The target was an anti-sigma factor antagonist from Desulfovibrionaceae.

Target sequence: MEKLTLTHVGNALMLRYVGEITLEITGDLKRRLDAELDGNSVGTVVIDLSDVTFMDSSGIGFLVSVNTRMRSAGRSFYLYRLSKPVEKTLGLVQLLQFFQILADETALAAVCA

Starting minibinder sequence: SELREAVKKLIRRIKERAEGDDAKWHRVADVMAALIDEGDPEAAVEILFAMLGERGDDLRRRFRRAIQEGDLEELEEVFAELFDLIEEVYFNN

The predicted pose of the binder on its target:
């Protein structure tokens, strides 16, 4: 069963992951994301975290790295729907305000134009 | 790289100052170390600026300029001031 889904919606690339985001899988996430960003005109990346059950420091680092990369390129990055474990983890390191977080489908539709 | 080593030094100073009773800072240091290991020390420093919010805006502008210009002397000054600000905001009991 595939835990990672990459979907193009308008000019946005939506990444959804189910389960634990840890060192063992961040390399694959980066490779899959890089493949979609290379050669495609993607103005926005959205990562759906609603079914992520755990993140370690490598997982958080992945999110920070993608955010920084997109913003440095003049592009947009959003998180969409934080699970309770993810929200808690990001809160403990005071990174909730670092990210632009979409709370509902209306907000998601607005950035995927 | 020289940036990577400078950021590692900054992490060590923060961990030493936070030693013993601040699990938040140990988690922050782990995230920064992971970013350094992935080759993204700039993103590691951006975490600290995000935590400081507006209080870090001037230093963040100096940091980004120093990186763009390759100004290692300014970068060292920025890191020293960044540590002092973190200590004032978070460790000044």
């Amino acid at each position: 069963m595939e835990k990672l889904t990459l979907t193009h919606v308008g000019n946005a690339l939506m990444l959804r992951y189910v389960g634990e985001i840890t060192l063992e899988i961040t390399g694959d996430l980066k490779r899959r994301l890089d493949a979609e960003l290379d050669g495609n005109s993607v103005g926005t990346v959205v990562i759906d975290l609603s079914d992520v059950t755990f993140m370690d420091s490598s997982g958080i680092g992945f999110l920070v790295s993608v955010n920084t990369r997109m913003r440095s390129a003049g592009r947009s990055f959003y998180l969409y729907r934080l699970s309770k474990p993810v929200e808690k983890t990001l809160g403990l390191v005071q990174l909730l305000q670092f990210f632009q977080i979409l709370a509902d489908e209306t907000a998601l539709a607005a950035v995927c134009a | 790289s020289e940036l990577r080593e400078a950021v590692k030094k900054l992490i060590r100073r923060i961990k030493e100052r936070a030693e013993g009773d601040d699990a938040k800072w140990h988690r922050v240091a782990d995230v920064m170390a992971a970013l350094i290991d992935e080759g993204d020390p700039e993103a590691a420093v951006e975490i600290l600026f995000a935590m400081l919010g507006e209080r870090g805006d001037d230093l963040r502008r100096r940091f980004r300029r120093a990186i763009q210009e390759g100004d290692l002397e300014e970068l060292e000054e920025v890191f020293a001031e960044l540590f002092d600000l973190i200590e004032e905001v978070y460790f000044n009991n």

All structures and effects on binding described here were predicted by computation, and none was measured.

Round 1 put leucine in place of the binder's Glu38, on helix 2, and ranked better than the starting design. The glutamate had only grazed the target's Thr26, whereas the leucine packed against the target's Gly61. A glycine leaves the surface of a helix exposed, which probably suited a nonpolar side chain better than a charged one. The change was kept.

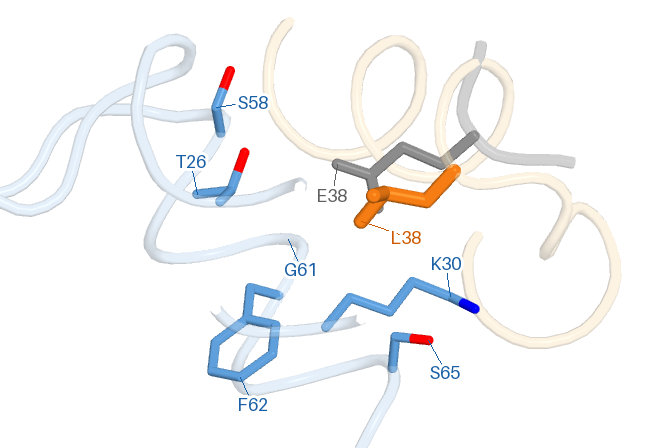
Leucine (orange) in place of the binder's Glu38 (gray), with target residues in blue, including Thr26, Gly61 and Phe62. Each close-up shows one of several predicted models, with close polar atoms joined by dashes; a bond that most other predictions lack is treated as absent in the text.

Round 2, with valine in place of the binder's Leu38, was inferior by the score to the best design so far. The contact with the target's Gly61 disappeared, and nothing steady replaced it. Valine is also nonpolar but is shorter, so reach seemed to matter. Leucine stayed.

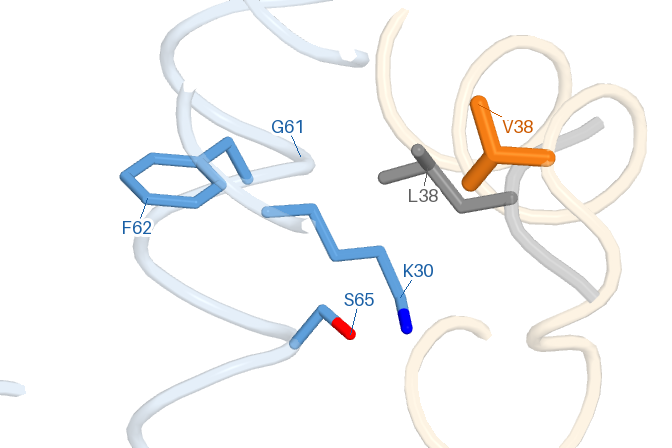
Valine in place of the binder's Leu38, with the target's Lys30, Gly61, Phe62 and Ser65.

In round 3, histidine in place of Leu35 on the binder's helix 2 gave a large predicted loss and was dropped. The leucine had lain against the target's Gly61, Val64 and Ser65, but with histidine the binder could not be placed reliably on the target. A rigid, polar ring may have fitted poorly where the helices came close together.

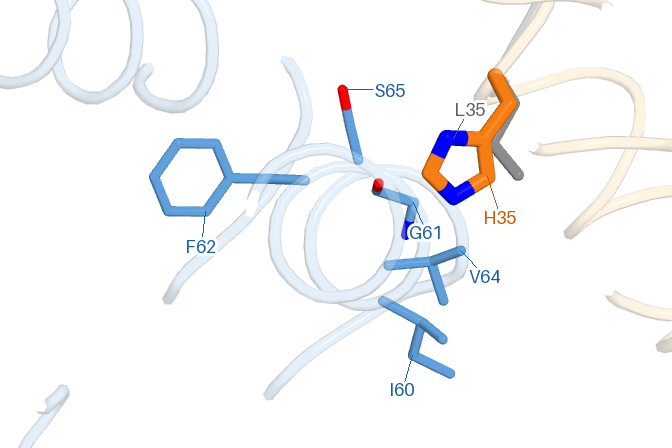
Histidine in place of the binder's Leu35, laid onto the earlier design's pose, with the target's Gly61, Val64 and Ser65.

Tyrosine in place of the binder's Leu38 ranked worse in round 4 and was set aside. It rested against the target's Lys30 and Ser65 instead of Gly61. Length alone was apparently insufficient, and the large ring may have been unable to settle where leucine had.

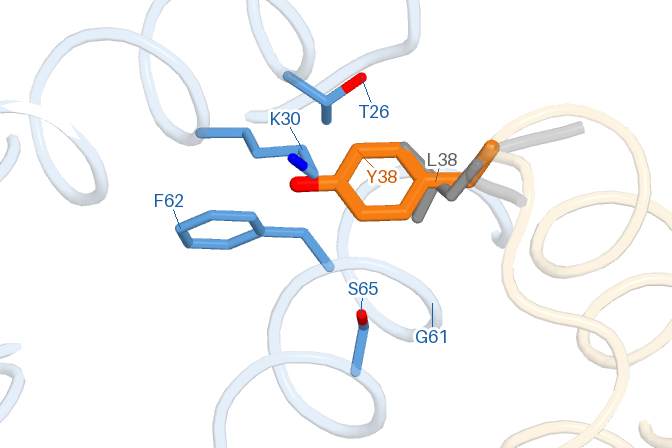
Tyrosine in place of the binder's Leu38, with the target's Lys30, Gly61 and Ser65.

Round 5 combined glutamine in place of Lys24, on the binder's helix 2, with arginine in place of Ala50, on helix 3, and was predicted to be damaging. The glutamine traded lysine's packing against the target's Gln94 for a hydrogen bond to the target backbone at Leu92. The arginine kept alanine's contact with the target's Phe98 and hydrogen-bonded to the backbone of neighbouring Gln97. Meanwhile, the binder's Arg27 lost contact with the target's Leu92. The new bonds may not have repaid the cost of taking polar groups out of water, though neither change could be blamed alone. Both were dropped.

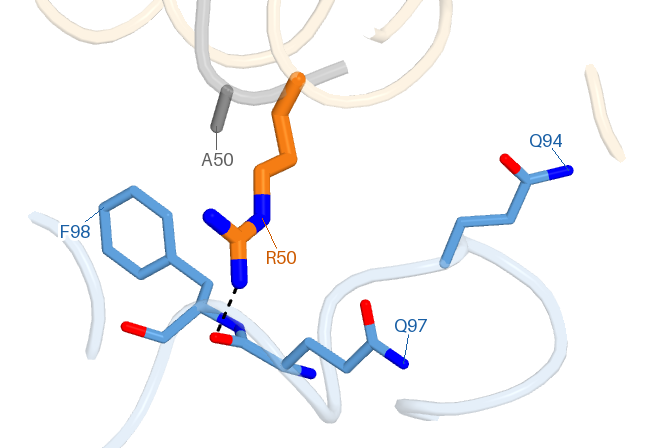
Arginine in place of the binder's Ala50, with the target's Gln94, Gln97 and Phe98.

Round 6 tried glycine in place of Ala34 on the binder's helix 2, and the result was a predicted loss. Alanine's faint contacts with the target's Ser57 and Ser58 vanished, and the binder's Leu38 came away from the target's Gly61. Glycine tends to loosen helices, which could explain an effect one turn away. Alanine was retained.

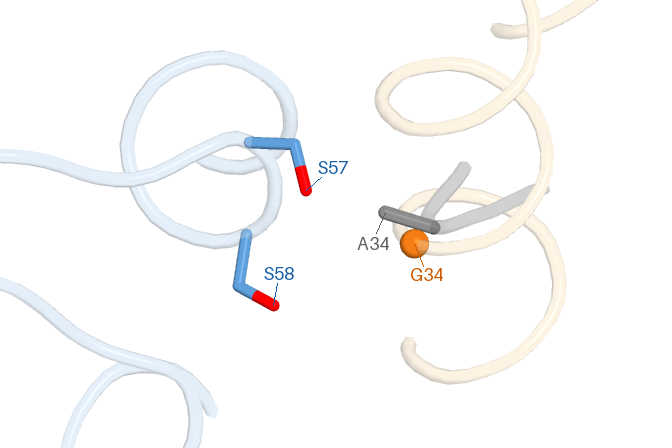
Glycine in place of the binder's Ala34, with the target's Ser57 and Ser58.

In round 7, the binder received threonine in place of Leu35 and, on helix 3, valine in place of Ile47, a pair that was superior by the score. Threonine only brushed the target's Gly61 and Val64, while valine kept isoleucine's contact with Val64 and also reached the target's Leu95. The binder's Leu38 shifted along the target from Gly61 to Phe62, and the binder's Asp40 packed against the target's Ser65. Smaller side chains may have let the helices seat differently, but their separate contributions were unresolved. Both were carried forward.

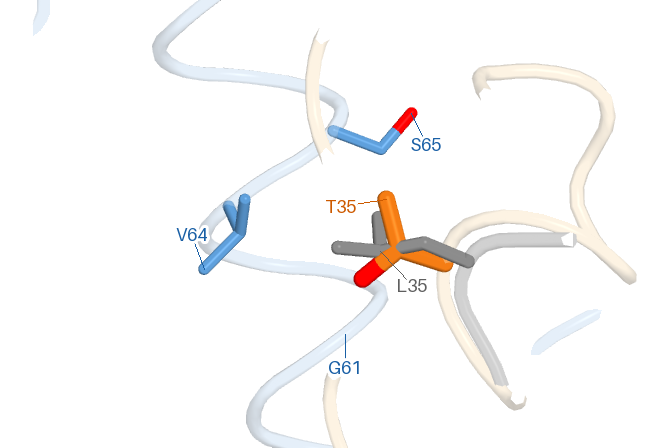
Threonine in place of the binder's Leu35, with the target's Gly61, Val64 and Ser65.

Glycine in place of the binder's Ala50, in round 8, was predicted to be tolerated, with no clear gain. Alanine had packed against the target's Phe98, whereas glycine merely skimmed that ring and nearby Gln94. The binder's Glu46 picked up a contact with Phe98, perhaps compensating. The change was not kept.

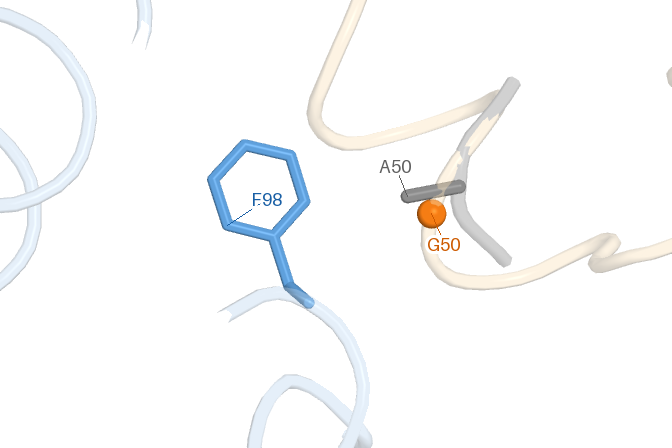
Glycine in place of the binder's Ala50, with the target's Phe98.

Round 9 put tyrosine in place of Val31 on the binder's helix 2 and ranked far worse. Valine had sat against the target's Ser57 and Ile60, and the variant yielded no trustworthy arrangement of the complex. The site probably lacked room for an aromatic ring, and valine remained.

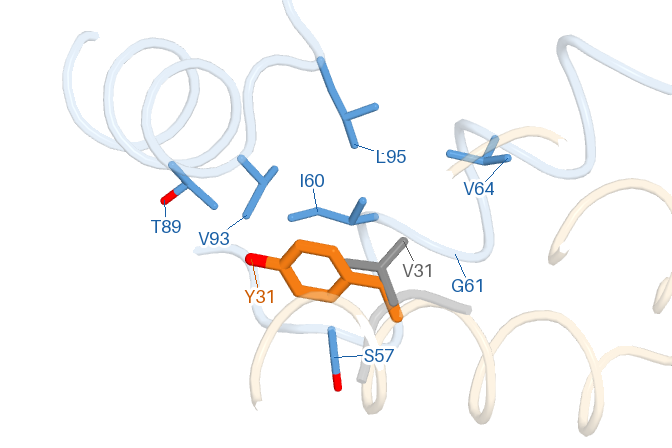
Tyrosine in place of the binder's Val31, with the target's Ser57, Ile60 and Val93.

In round 10, asparagine in place of Asp30 on the binder's helix 2 left the ranking about level and was not adopted. Both side chains made only glancing contact with the target's Ser57, suggesting that the negative charge mattered little there.

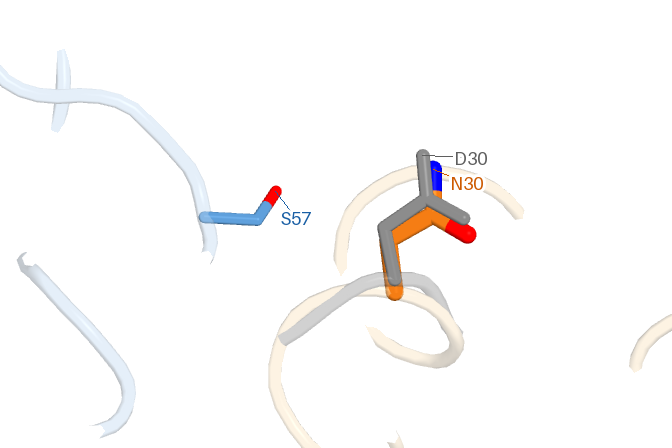
Asparagine in place of the binder's Asp30, with the target's Ser57.

Round 11 introduced glycine in place of the binder's Leu38 and was inferior by the score. Packing against the target's Phe62 gave way to a faint touch on its Lys30. Together with the glutamate, valine and tyrosine results, this suggested a need for a nonpolar side chain of about leucine's size. Leucine again stayed.

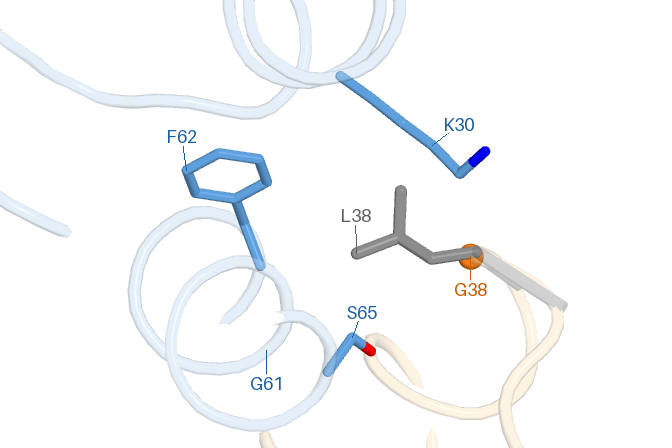
Glycine in place of the binder's Leu38, with the target's Lys30, Gly61, Phe62 and Ser65.

Round 12 gave the binder tyrosine in place of Lys24, isoleucine in place of Val31 and glutamate in place of Ala50, and it ranked about even with the best design so far. Tyrosine lost lysine's hydrogen bond to the target's Gln94 but packed against both that residue and adjacent Val93. Isoleucine added the target's Val93 to valine's contacts, and glutamate stayed against the target's Phe98. The binder's Thr35 gained contact with the target's Ser65, but the binder's Val28 and Val47 lost the target's Val93 and Leu95, respectively. Gains and losses may have cancelled, and none of the changes was kept.

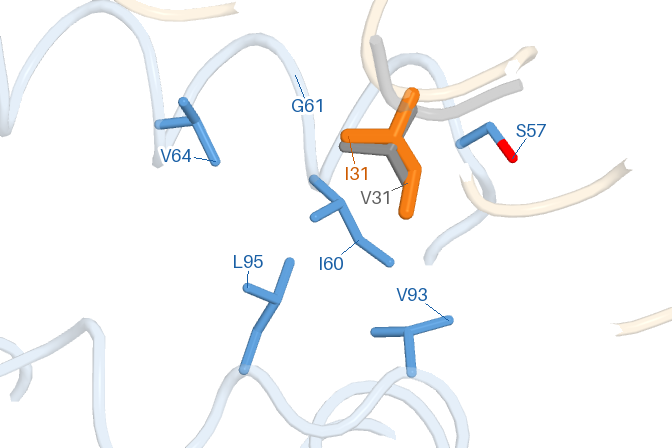
Isoleucine in place of the binder's Val31, with the target's Ser57, Ile60 and Val93.

Leucine in place of the binder's Lys24 was predicted to be advantageous in round 13 and was kept. It packed against the target's Val93 and Gln94, although lysine's hydrogen bond to Gln94 was lost, as was the contact of the binder's Val28 with Val93. Nonpolar cover for this patch was probably worth more than the hydrogen bond. Tyrosine had reached the same residues, but its accompanying changes prevented a direct comparison.

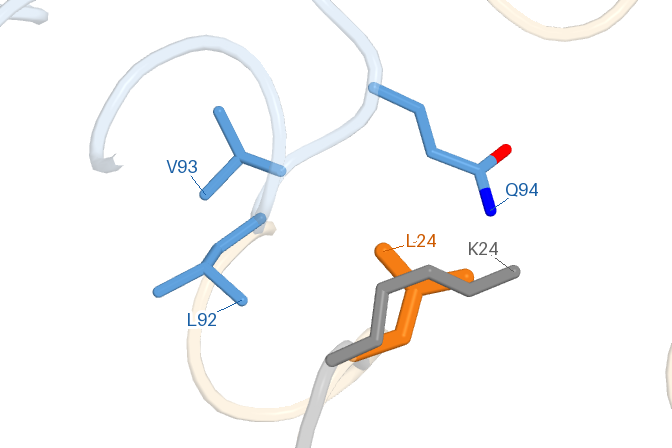
Leucine in place of the binder's Lys24, with the target's Leu92, Val93 and Gln94.

Round 14, with arginine in place of Ala43 on the binder's helix 3, was predicted to be severely damaging and was discarded. Alanine had fitted against the target's Thr68, and with arginine no dependable model of the complex emerged. The gap was probably too narrow for a long, charged side chain.

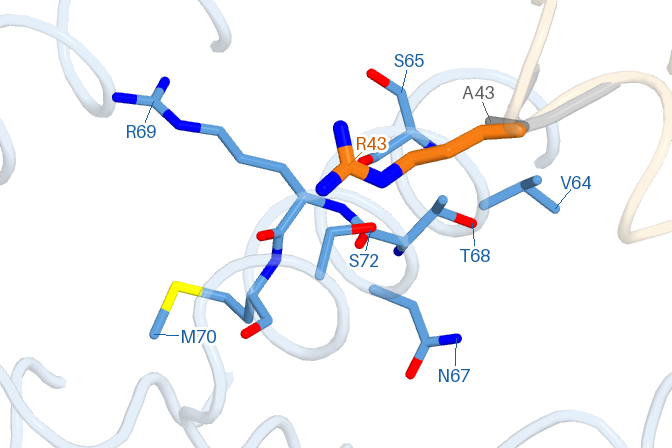
Arginine in place of the binder's Ala43, laid onto the earlier design's pose, with the target's Val64, Ser65 and Thr68.

In round 15, leucine in place of Phe79 on the binder's helix 5 was neutral by the score. Neither residue made lasting contact with the target, and the change was not carried forward.

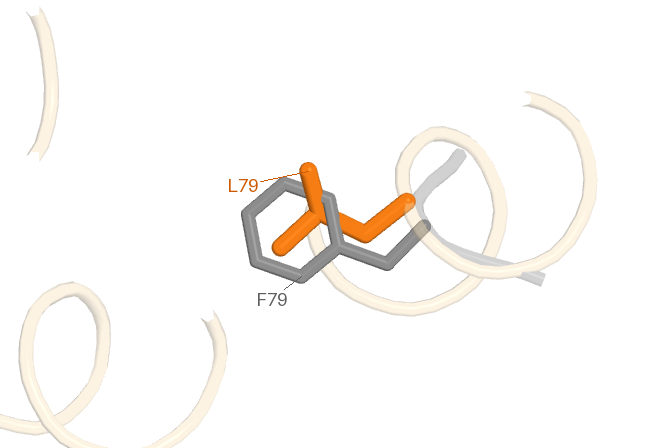
Leucine in place of the binder's Phe79, with no target residue close enough to be drawn.

Round 16 put histidine in place of the binder's Ala50, for a predicted gain. Where alanine had met only the target's Phe98, histidine packed against the target's Leu95, Gln97 and Phe98 and hydrogen-bonded to its backbone at Gln94. The binder's Thr35 settled against the target's Gly61 and Val64, and the binder's Met51 reached Gln94, although its Val47 lost Leu95. A compact ring able both to pack and to hydrogen-bond seemed to suit this partly polar patch. Histidine joined the best design so far.

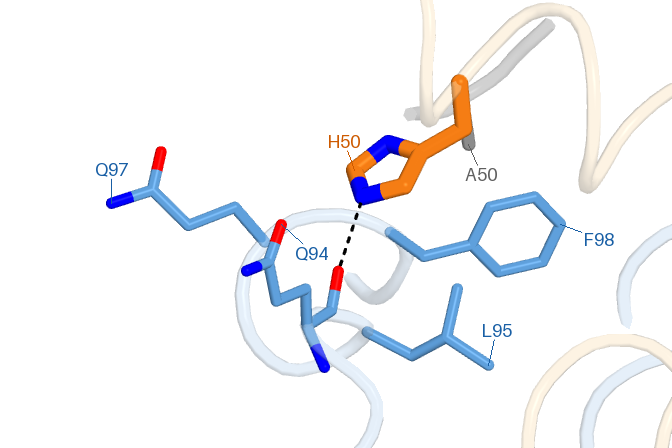
Histidine in place of the binder's Ala50, with the target's Gln94, Leu95, Gln97 and Phe98.

Phenylalanine in place of Ile67, on the binder's helix 4, ranked about the same in round 17 and was not kept. Neither side chain engaged the target steadily. The binder's Glu42 gained packing against the target's Thr68 and a hydrogen bond to its Ser72, but these brought no evident benefit.

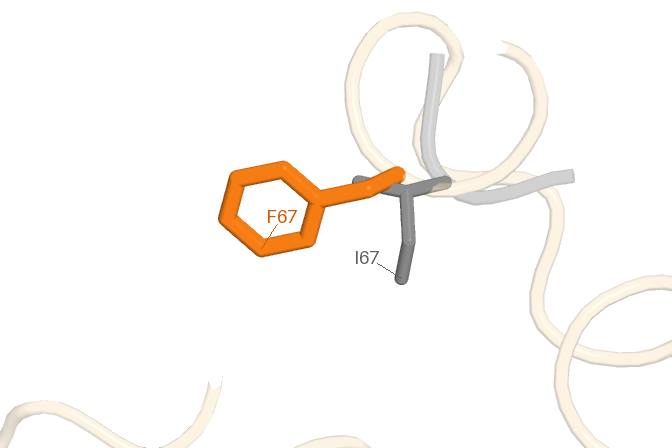
Phenylalanine in place of the binder's Ile67, with no target residue near enough to be shown.

In round 18, the binder took arginine in place of Glu19, glycine in place of Ala43 and histidine in place of Arg64, and the combination ranked better. Binder positions 19, in a loop, and 64, on helix 4, had no stable target contact before or after. Glycine only grazed the target's Val64 and Thr68, against which alanine had packed. The binder's Asp40 moved its hydrogen bond from the target's Ser65 to Thr68 and packed there too. The binder's Leu38 gained the target's Ser65, while the binder's Thr35 lost the target's Gly61. Removing a methyl group may have allowed this rearrangement, but no change was tested alone. All three were kept.

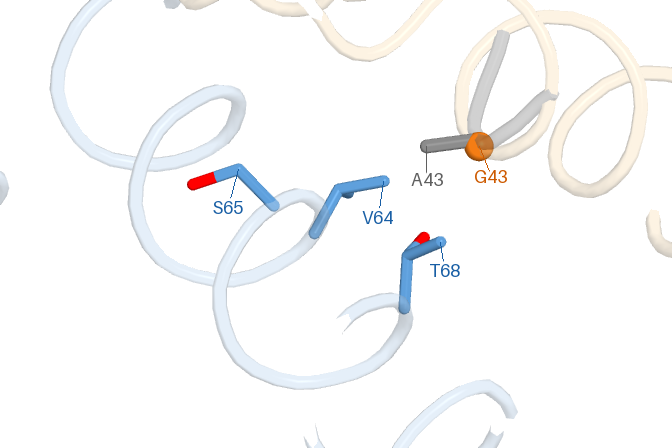
Glycine in place of the binder's Ala43, with the target's Val64, Ser65 and Thr68.

Round 19 tried valine in place of the binder's Ala34 and gave a predicted loss. Alanine had lightly touched the target's Ser57, Ser58 and Gly61, and valine pressed against the latter two. The binder's Val47 also switched from the target's Leu95 to Phe98. The contacts alone did not explain the loss, though valine, like glycine, favours helices less than alanine does. Alanine stayed.

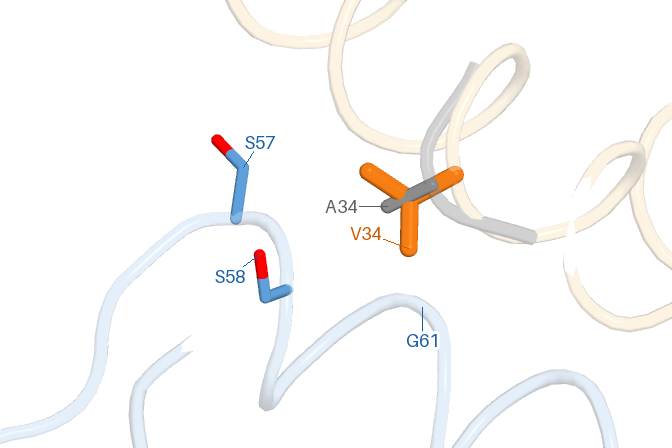
Valine in place of the binder's Ala34, with the target's Ser57, Ser58 and Gly61.

The design from round 18 was the best overall, ranking far better than the start, with a confidently predicted interface. It carried the new binder residues Arg19, Leu24, Thr35, Leu38, Gly43, Val47, His50 and His64.

Final sequence: SELREAVKKLIRRIKERARGDDALWHRVADVMAATIDLGDPEGAVEVLFHMLGERGDDLRRRFHRAIQEGDLEELEEVFAELFDLIEEVYFNN

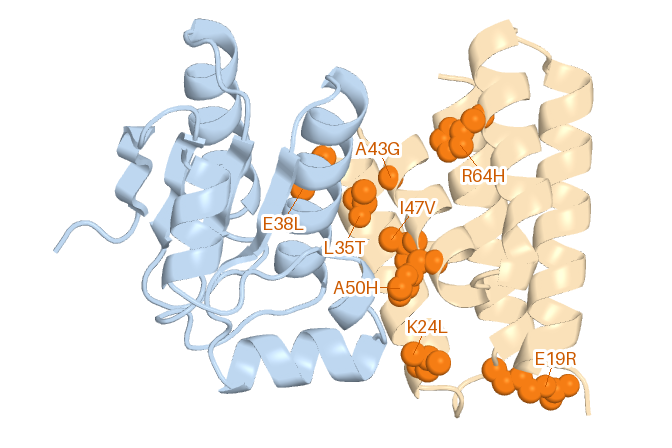
The whole final complex, with the target pale blue, the binder pale orange and the side chains that differ from the start as orange spheres.

The predictions favoured a binder that laid small and medium, mostly nonpolar side chains against two stretches of the target. Along the target helix from Ser57 to Thr68, they favoured valine at binder position 31 against Ile60 and Ser57, threonine at 35 against Val64, and leucine at 38 against Phe62 and Ser65, with the binder's loop residue Asp40 hydrogen-bonded to Thr68. Along the target stretch from Leu92 to Phe98, they favoured leucine at binder position 24 against Val93 and Gln94, and histidine at 50 for both packing and a backbone hydrogen bond. The binder's Arg27, Val28, Glu46 and Met51 added packing there, and its Val47 bridged the two stretches. Support for the binder's Thr35, Gly43 and Val47 came only from combined changes.

The predictions argued most strongly against bulky polar or charged side chains at close-fitting binder positions: tyrosine at 31, histidine at 35 and arginine at 43. They also disfavoured glycine or valine in place of Ala34, and every alternative to leucine tried at 38. The binder's Arg60 remained near the like charge of the target's Arg71, a possible repulsion that no round tested.